# Designing an antibody Fv against a Prevotellaceae DUF3244 domain-containing protein

The target, a DUF3244 domain-containing protein from Prevotellaceae: MRRIFFYTTLLFVLMAQYPQVSFAEKRNLIFTVCKINPSDVPNDTPQRTIMMMPSVAIDEYELFFSDSHPSYIIRLENEDEYVVFEQSIPEDVLQLEIPLELKGDYKLILFQGKRMFISNITL

The starting Fv, with heavy chain (HC) and light chain (LC) each numbered sequentially: VH: EVQLVQSGGDLVQPGGSLRLSCAVSGFTFSDSGMTWVRQAPGRGLEWVSLIFIEGVTNYADSVKGRFTISRDNSKNTLYLQMNSLRVEDTAVYYCARGDSKRRSRIGFDYWGQGTLVTVSS VL: DIQMTQSPSALSASVGDRVTITCQASQDIFLQLNWYQQKPGKAPKLLIYDASNLHTGVPSRFSGGGSGTDFTFTISSLQPEDIATYYCHQGLIAPYTFGQGTKVELK

Modelled complex:
Amino acid sequence: MRRIFFYTTLLFVLMAQYPQVSFAEKRNLIFTVCKINPSDVPNDTPQRTIMMMPSVAIDEYELFFSDSHPSYIIRLENEDEYVVFEQSIPEDVLQLEIPLELKGDYKLILFQGKRMFISNITL
Amino acid sequence: EVQLVQSGGDLVQPGGSLRLSCAVSGFTFSDSGMTWVRQAPGRGLEWVSLIFIEGVTNYADSVKGRFTISRDNSKNTLYLQMNSLRVEDTAVYYCARGDSKRRSRIGFDYWGQGTLVTVSS
Amino acid sequence: DIQMTQSPSALSASVGDRVTITCQASQDIFLQLNWYQQKPGKAPKLLIYDASNLHTGVPSRFSGGGSGTDFTFTISSLQPEDIATYYCHQGLIAPYTFGQGTKVELK
Repeated sequence: MRRIFFYTTLLFVLMAQYPQVSFAEKRNLIFTVCKINPSDVPNDTPQRTIMMMPSVAIDEYELFFSDSHPSYIIRLENEDEYVVFEQSIPEDVLQLEIPLELKGDYKLILFQGKRMFISNITL
Repeated sequence: EVQLVQSGGDLVQPGGSLRLSCAVSGFTFSDSGMTWVRQAPGRGLEWVSLIFIEGVTNYADSVKGRFTISRDNSKNTLYLQMNSLRVEDTAVYYCARGDSKRRSRIGFDYWGQGTLVTVSS
Repeated sequence: DIQMTQSPSALSASVGDRVTITCQASQDIFLQLNWYQQKPGKAPKLLIYDASNLHTGVPSRFSGGGSGTDFTFTISSLQPEDIATYYCHQGLIAPYTFGQGTKVELK
């Protein structure tokens, strides 16, 4: 009886000492849009008239893409504007792990067609 | 003056291993991405591998799982560890500096002199 | 993978001729296209980056142009020292593929 009560009390105390403030939560990224090639303003093709802002969420080192996203190329740039990571993201990839060695503040850049979408993240 | 000085080329048998080195000077090594490019005899250029300044690596599919790019910033030296070598890996291997700053990439702007790797039975 | 196709694979020209080499990417690479010169037994040398920018110390007779999928490289007046193989190269996404090369020879 006393040992069972002690373990229950200890577990409650440990849980109370570690508030859920440390739990990472999924958050939506906010993007701004830029043109990549200003001198190559796209001709009006059917695919170029259907542009959607990216729907991407982040939870620590995990990126989450919508089920119907277009293909992207992702780049991360550090504060000195060096590219530190890049990868293709095909339409069927719904989740991507950012390399764990990256730590700090980065620009997350998604390329789609002749546009790039920029968000700031902290890892 | 930027210099990339290569070493470690050799004749090896299939299944063997070899480590290539590329010693650099004339720039801040830790601020540059680095790459390996190879050229089979009488053939064109083939990109092999790249390491970004913060240590993320990329590989061509033909070498993935067999080759490992690495850098030692304290020695200003880039390495390529090549394992499970095949006859088709026979080439001159070049190291080069890749400037990855900004979204627009400057190409591979400085190259080592190349080192021959021959894989034959 | 992005395929890079150069044309022609070889050409012969006289000193003073205008030489043009084309490079086509299998998908849109924007301006992420570089040109290299390689002489026999030597490492490649960067001539042009981002389609049209001359690398430091490159003579002004070399130029590049184009965007998207179609690119050109021009030597306005061929010199004897320009005899080499020329490669285009995309820097957009790994694998960072090269064209097959264009060998330029004297007539």

All structures and binding effects described here come from computation rather than experiment.

## Trial 1

What happens when three binding loops change at once, with HC V56I/HC R102K/LC Y96I? The result is a large predicted loss. In the starting design, HC V56 rests against target P99, E101 and L102, HC R102 pairs its backbone with target E81, and LC Y96 hydrogen-bonds to target E86. Isoleucine cannot supply that last bond, but the variant has no reliable placement on the target, so the cause stays open.

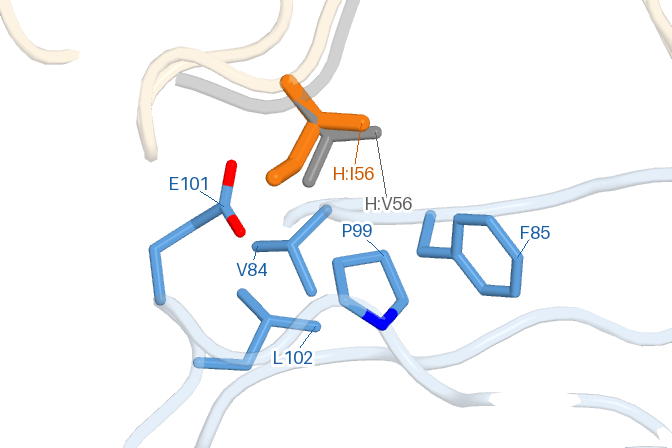
HC V56I near target P99, E101 and L102, with the old side chain gray, the new one orange and target residues blue. These views use one predicted model apiece and draw its polar contacts as dashes; the text counts only contacts that most of the models share.

## Trial 2

How does the complex respond to HC F52S/HC R105W/LC L31V? The substitutions are predicted to destabilize it severely. HC F52, in CDR-H2, originally lies across target V83, V84, F85 and E86, while HC R105 and LC L31 make little or no contact. Shrinking that ring to serine is the likeliest cause, although the variant's position is too uncertain to check.

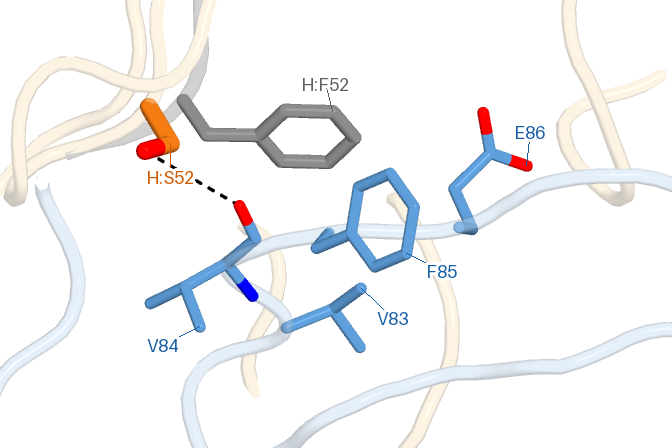
HC F52S beside target V83, V84, F85 and E86.

## Trial 3

What would you expect from HC R105K/LC L31F/LC I93V? Predicted binding is about the same, so the parent sequence, the best design so far, stays. LC F31 packs against target N37, which leucine only grazed. LC V93 keeps target I73 and Q87 while trading E86 for S88, and HC position 105 remains unengaged.

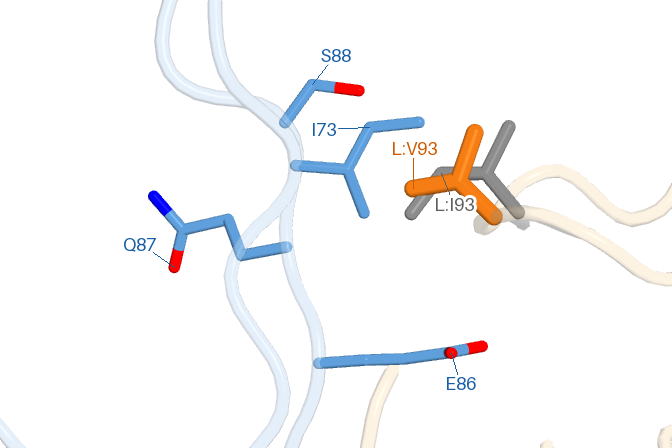
LC I93V among target I73, E86, Q87 and S88.

## Trial 4

Suppose the CDR-H2 ring grows while CDR-L1 changes too: how does HC F52W/LC D28L/LC L31V fare? The modelled interface deteriorates sharply. HC W52 covers target V83 and V84 but no longer F85 and E86, and LC L28 gives up the salt bridge to target K114. LC V31 reaches target D40, yet the hydrogen bonds from LC L92 to target R75 and LC Y96 to target E86 disappear. The larger ring may fit poorly, but it is not tested alone.

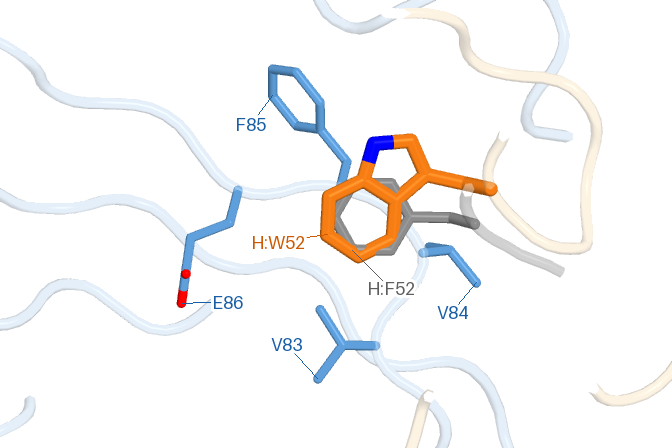
HC F52W alongside target V83, V84, F85 and E86.

## Trial 5

What does a longer polar side chain in CDR-H3, HC S100Q, do? It is predicted to improve binding and enters the parent sequence. The serine forms a backbone hydrogen bond with target V83, whereas glutamine merely brushes target E81, Y82 and V83. These contacts do not explain the gain.

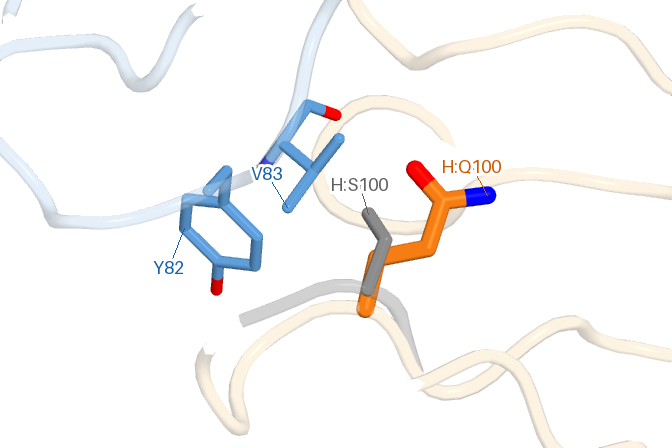
HC S100Q next to target Y82 and V83.

## Trial 6

Which way does HC R102G/HC I106R/LC F30Y move the design? The combination is computed to be favorable, and all three substitutions are kept. LC Y30 stays against target I36 and adds a hydrogen bond to the backbone of target G113, plausibly through its new hydroxyl. HC G102 recovers the backbone bond to target E81 that the arginine no longer makes in the parent sequence, perhaps through glycine's flexibility. HC R106 has no stable partner.

Elsewhere, HC R103 and LC Q32 gain hydrogen bonds to target R75, LC D28 regains its salt bridge to target K114, and HC I53 leaves target V84. No single substitution can take the credit.

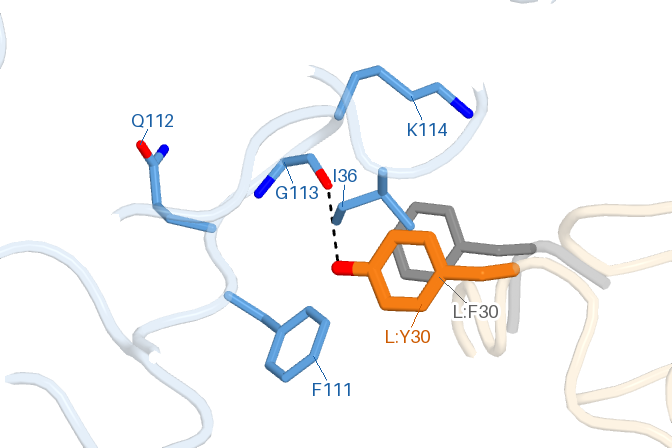
LC F30Y near target I36, F111, G113 and K114.

## Trial 7

And what about LC I93V on its own? The modelled interface is about as good as before, and the substitution is not kept. This CDR-L3 side chain again holds target I73 and Q87 while exchanging E86 for S88, and HC R103 loses its backbone bond to target R75. Either branched hydrophobic residue seems adequate.

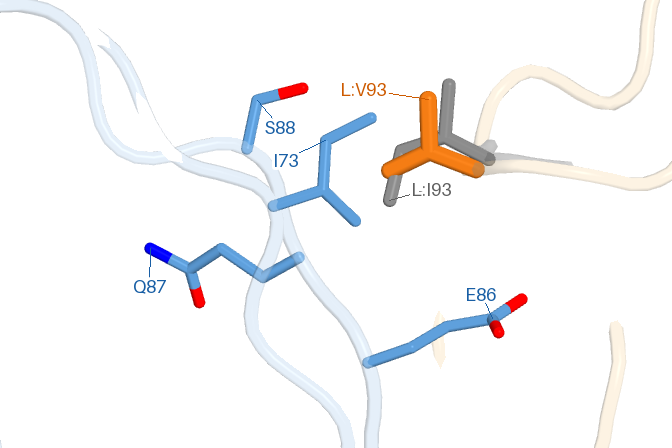
LC I93V with target I73, E86, Q87 and S88.

## Trial 8

Does its neighbor matter, if we make LC A94T? There is no clear predicted gain or loss, so alanine stays. Unlike the unengaged alanine, LC T94 makes a backbone hydrogen bond to target E86, and HC N58 gains a bond to that residue's backbone. Extra hydrogen bonds need not pay, perhaps because they replace bonds to water.

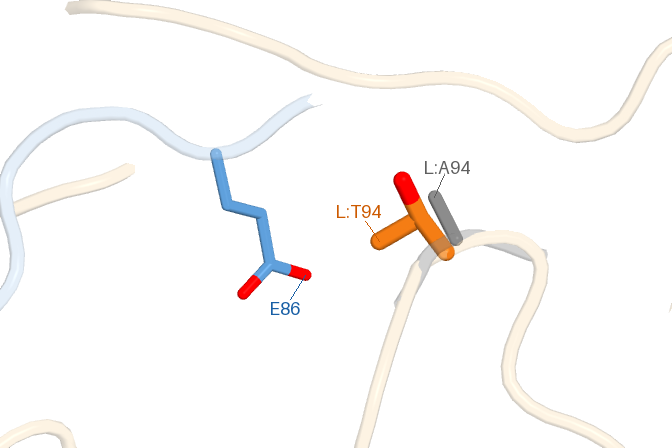
LC A94T beside target E86.

## Trial 9

What follows from a shorter acid and two tyrosines, HC E54D/HC V56Y/HC R105Y? Together they are predicted to impair binding greatly. In the parent sequence, HC E54 hydrogen-bonds to target N78 and Y106, HC V56 sits against target P99 and L102, and HC R105 now forms a salt bridge with target E86. Aspartate may fall short, HC Y56 may crowd the target loop, and HC Y105 lacks the charge. Without a dependable model of the variant's complex, these remain guesses.

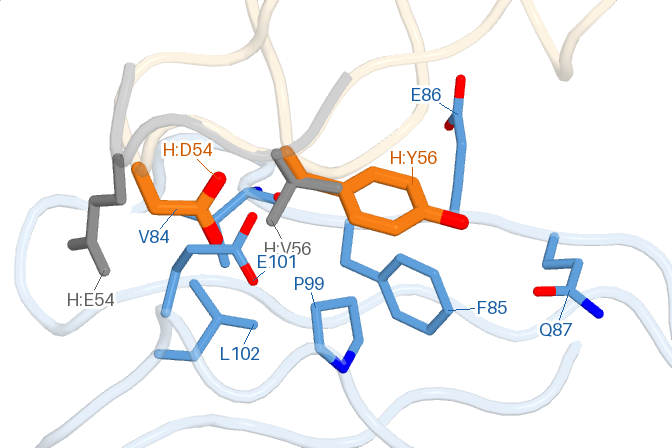
HC E54D/HC V56Y superimposed on the earlier design's pose, near target V84, F85, P99 and L102.

## Trial 10

How would you rate HC F52M/LC L92W/LC Y96H? It is computed to be strongly unfavorable. LC W92 spreads over target I73, R75 and F111, but HC M52 loses target V83, and LC H96 only skims target E86 where tyrosine made a hydrogen bond. CDR-H3 also loses its backbone bonds to target E81 and R75, though it gains one to Y82. Broader packing at one position apparently cannot offset these losses.

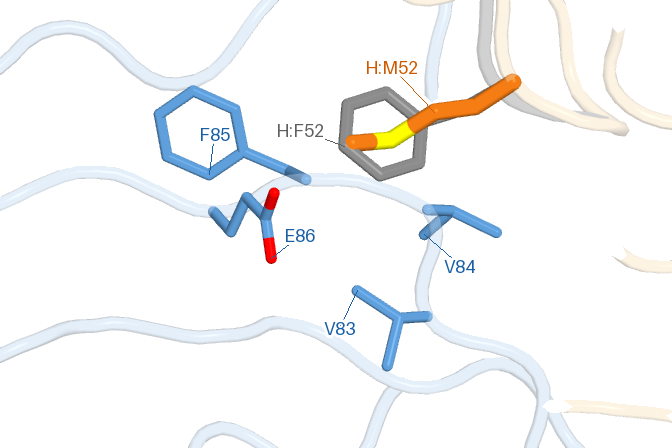
HC F52M against target V83, V84, F85 and E86.

## Trial 11

What if CDR-H3 receives another positive charge, through HC G102K? Predicted binding hardly changes, and glycine remains. The backbone bond with target E81 gives way to glancing contact with target E81 and Y82. Lysine forms no salt bridge, and the backbone bond seems dispensable here.

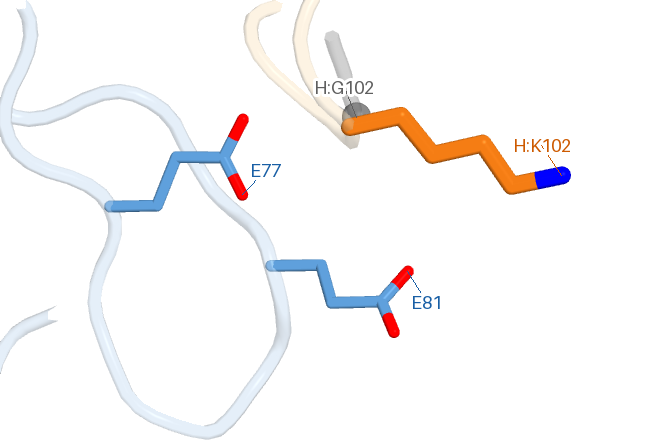
HC G102K near target E77 and E81.

## Trial 12

How does HC R105H, farther along the same loop, affect the complex? It is predicted to destabilize it, so arginine stays. HC R105 forms a salt bridge with target E86, despite lying near the positive target R75. Histidine, shorter and mostly neutral, makes no lasting contact, and HC R103 loses its backbone bond to target R75. In this parent sequence, the attraction probably outweighs the repulsion.

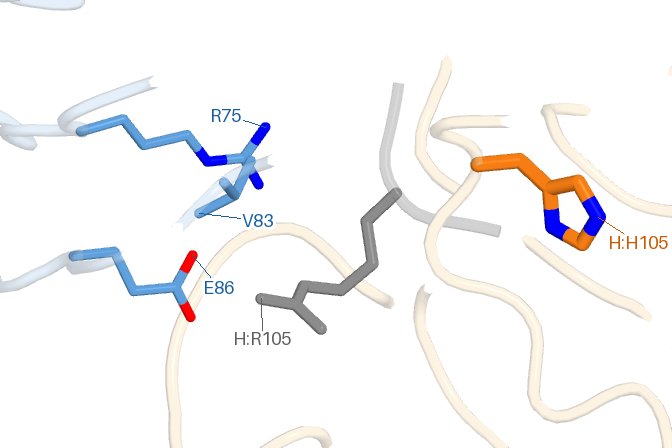
HC R105H with target R75, V83 and E86.

## Trial 13

Where do three light-chain substitutions, LC D28W/LC I93V/LC Y96R, take us? They bring a predicted gain and form the new parent sequence. LC R96 replaces tyrosine's hydrogen bond to target E86 with a salt bridge. LC W28 trades the salt bridge to target K114 for packing along G113 and K114, while LC V93 retains target I73 and Q87.

HC R106 also settles against target V83 and LC Y30 against target F111, although HC D99 now lies near the like-charged target E86 and HC R103 loses its bond to target R75. Since LC I93V alone was neutral, the gain probably involves one or both of the other substitutions.

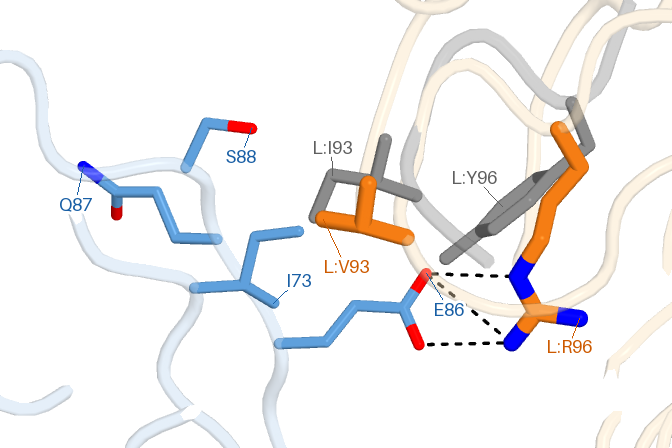
LC I93V/LC Y96R beside target I73, E86, Q87 and S88.

## Trial 14

What comes of changing each heavy-chain loop, with HC D31G/HC V56I/HC D99P? The modelled interface deteriorates greatly. HC I56 adds contact with target V84, HC P99 removes the like charge near target E86, and HC G31 still just grazes target Y82. However, HC E54 loses its hydrogen bond to target N78, HC R106 leaves target V83, and LC R96 comes near the positive target R75. Proline may distort CDR-H3, or isoleucine may nudge CDR-H2.

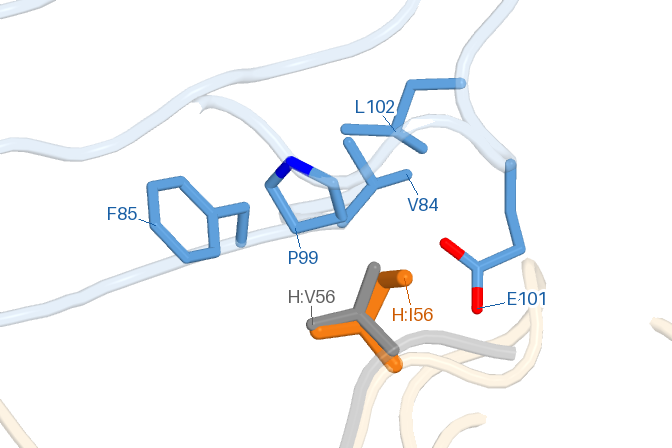
HC V56I among target V84, P99, E101 and L102.

## Trial 15

What is your forecast for HC I53N/LC Y30R/LC G91P? The predicted loss is large, and the binder shifts on the target. LC Y30 originally packs against target I36, F111 and K114 and hydrogen-bonds to the backbone of G113 and R115. Arginine abandons all of this for a salt bridge with target E77. HC N53 lets go of target Y82, which LC P91 now contacts. The new contacts seem poor compensation, though any of the substitutions could drive the shift.

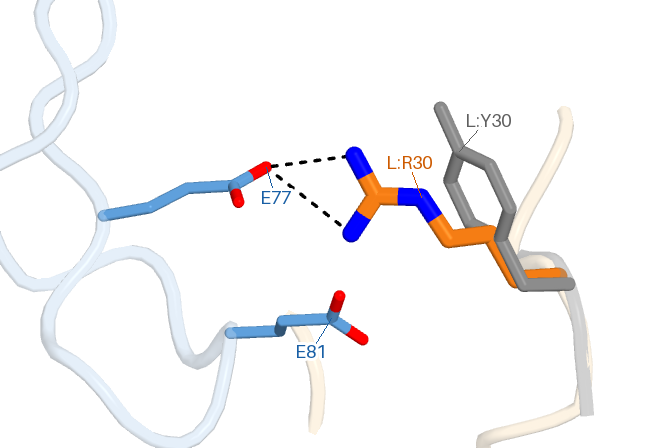
LC Y30R near target E77 and E81, with the old binder superimposed on the new pose.

## Trial 16

What does a single proline in CDR-H3, HC Q100P, do? It is predicted to impair binding, so glutamine stays. Both residues make only faint contact with target Y82, so the contacts offer no explanation. Proline's constrained backbone may disfavor the loop's bound shape.

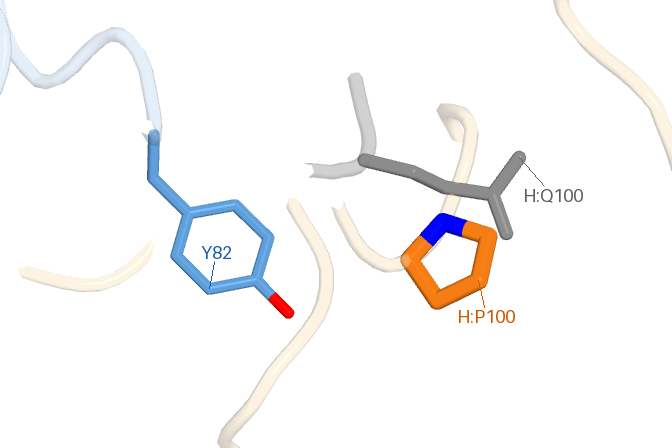
HC Q100P next to target Y82.

## Trial 17

How does HC F52N/LC L92F/LC V93A compare with the parent sequence? It is computed to be highly unfavorable. Polar asparagine replaces the ring covering target V83 through E86, phenylalanine adds bulk where LC L92 meets target I73 and F111, and alanine trims the side chain touching target I73 and Q87. Both hydrophobic patches may suffer, but no trustworthy bound arrangement emerges to confirm it.

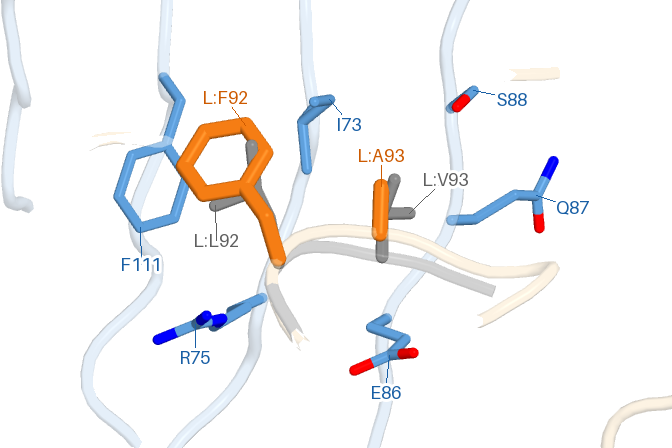
LC L92F/LC V93A superimposed on the earlier design's pose, near target I73, R75, Q87 and F111.

## What this target wants from a binder

The best design comes from trial 13 and carries HC S100Q/HC R102G/HC I106R and LC D28W/LC F30Y/LC I93V/LC Y96R. It shows a large predicted gain over the start, with a confidently modelled interface.

Its sequence: VH: EVQLVQSGGDLVQPGGSLRLSCAVSGFTFSDSGMTWVRQAPGRGLEWVSLIFIEGVTNYADSVKGRFTISRDNSKNTLYLQMNSLRVEDTAVYYCARGDQKGRSRRGFDYWGQGTLVTVSS VL: DIQMTQSPSALSASVGDRVTITCQASQWIYLQLNWYQQKPGKAPKLLIYDASNLHTGVPSRFSGGGSGTDFTFTISSLQPEDIATYYCHQGLVAPRTFGQGTKVELK

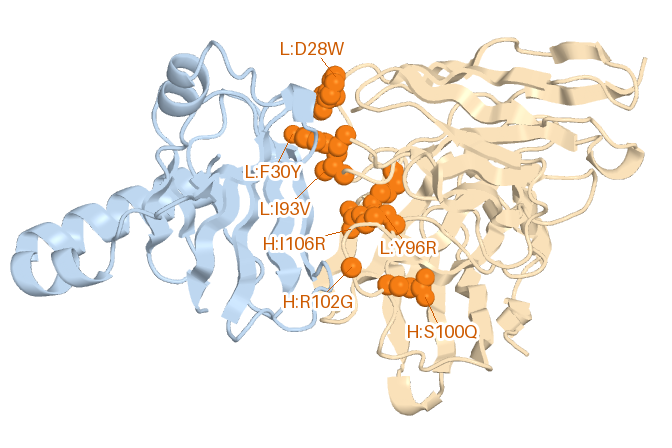
The whole final complex, with the target pale blue, the binder pale orange and side chains that differ from the start as orange spheres.

In CDR-H2, the predictions favor phenylalanine at HC 52 over target V83 through E86, isoleucine at HC 53 against target Y82, glutamate at HC 54 reaching target N78 and Y106, and valine at HC 56 beside target P99 and L102. Every variant altering these positions shows a large predicted loss, though always alongside other substitutions.

They also favor positive charge near target E86, supplied by HC R105 in an intermediate design and by HC R106 and LC R96 in the best one. Aromatic residues at LC 28 and LC 30 appear to suit the target's G113–K114 loop, with tyrosine adding hydrogen bonds to its backbone. Leucine at LC 92 and valine or isoleucine at LC 93 cover target I73, while LC Q32 and the LC L92 backbone hydrogen-bond to target R75.

Glutamine is preferred at HC 100, for reasons the contacts leave unclear, and HC 102 and LC 94 tolerate some variation. The predictions argue against proline at HC 100 and possibly HC 99, against removing an arginine paired with target E86, and against giving up established packing for an isolated new contact.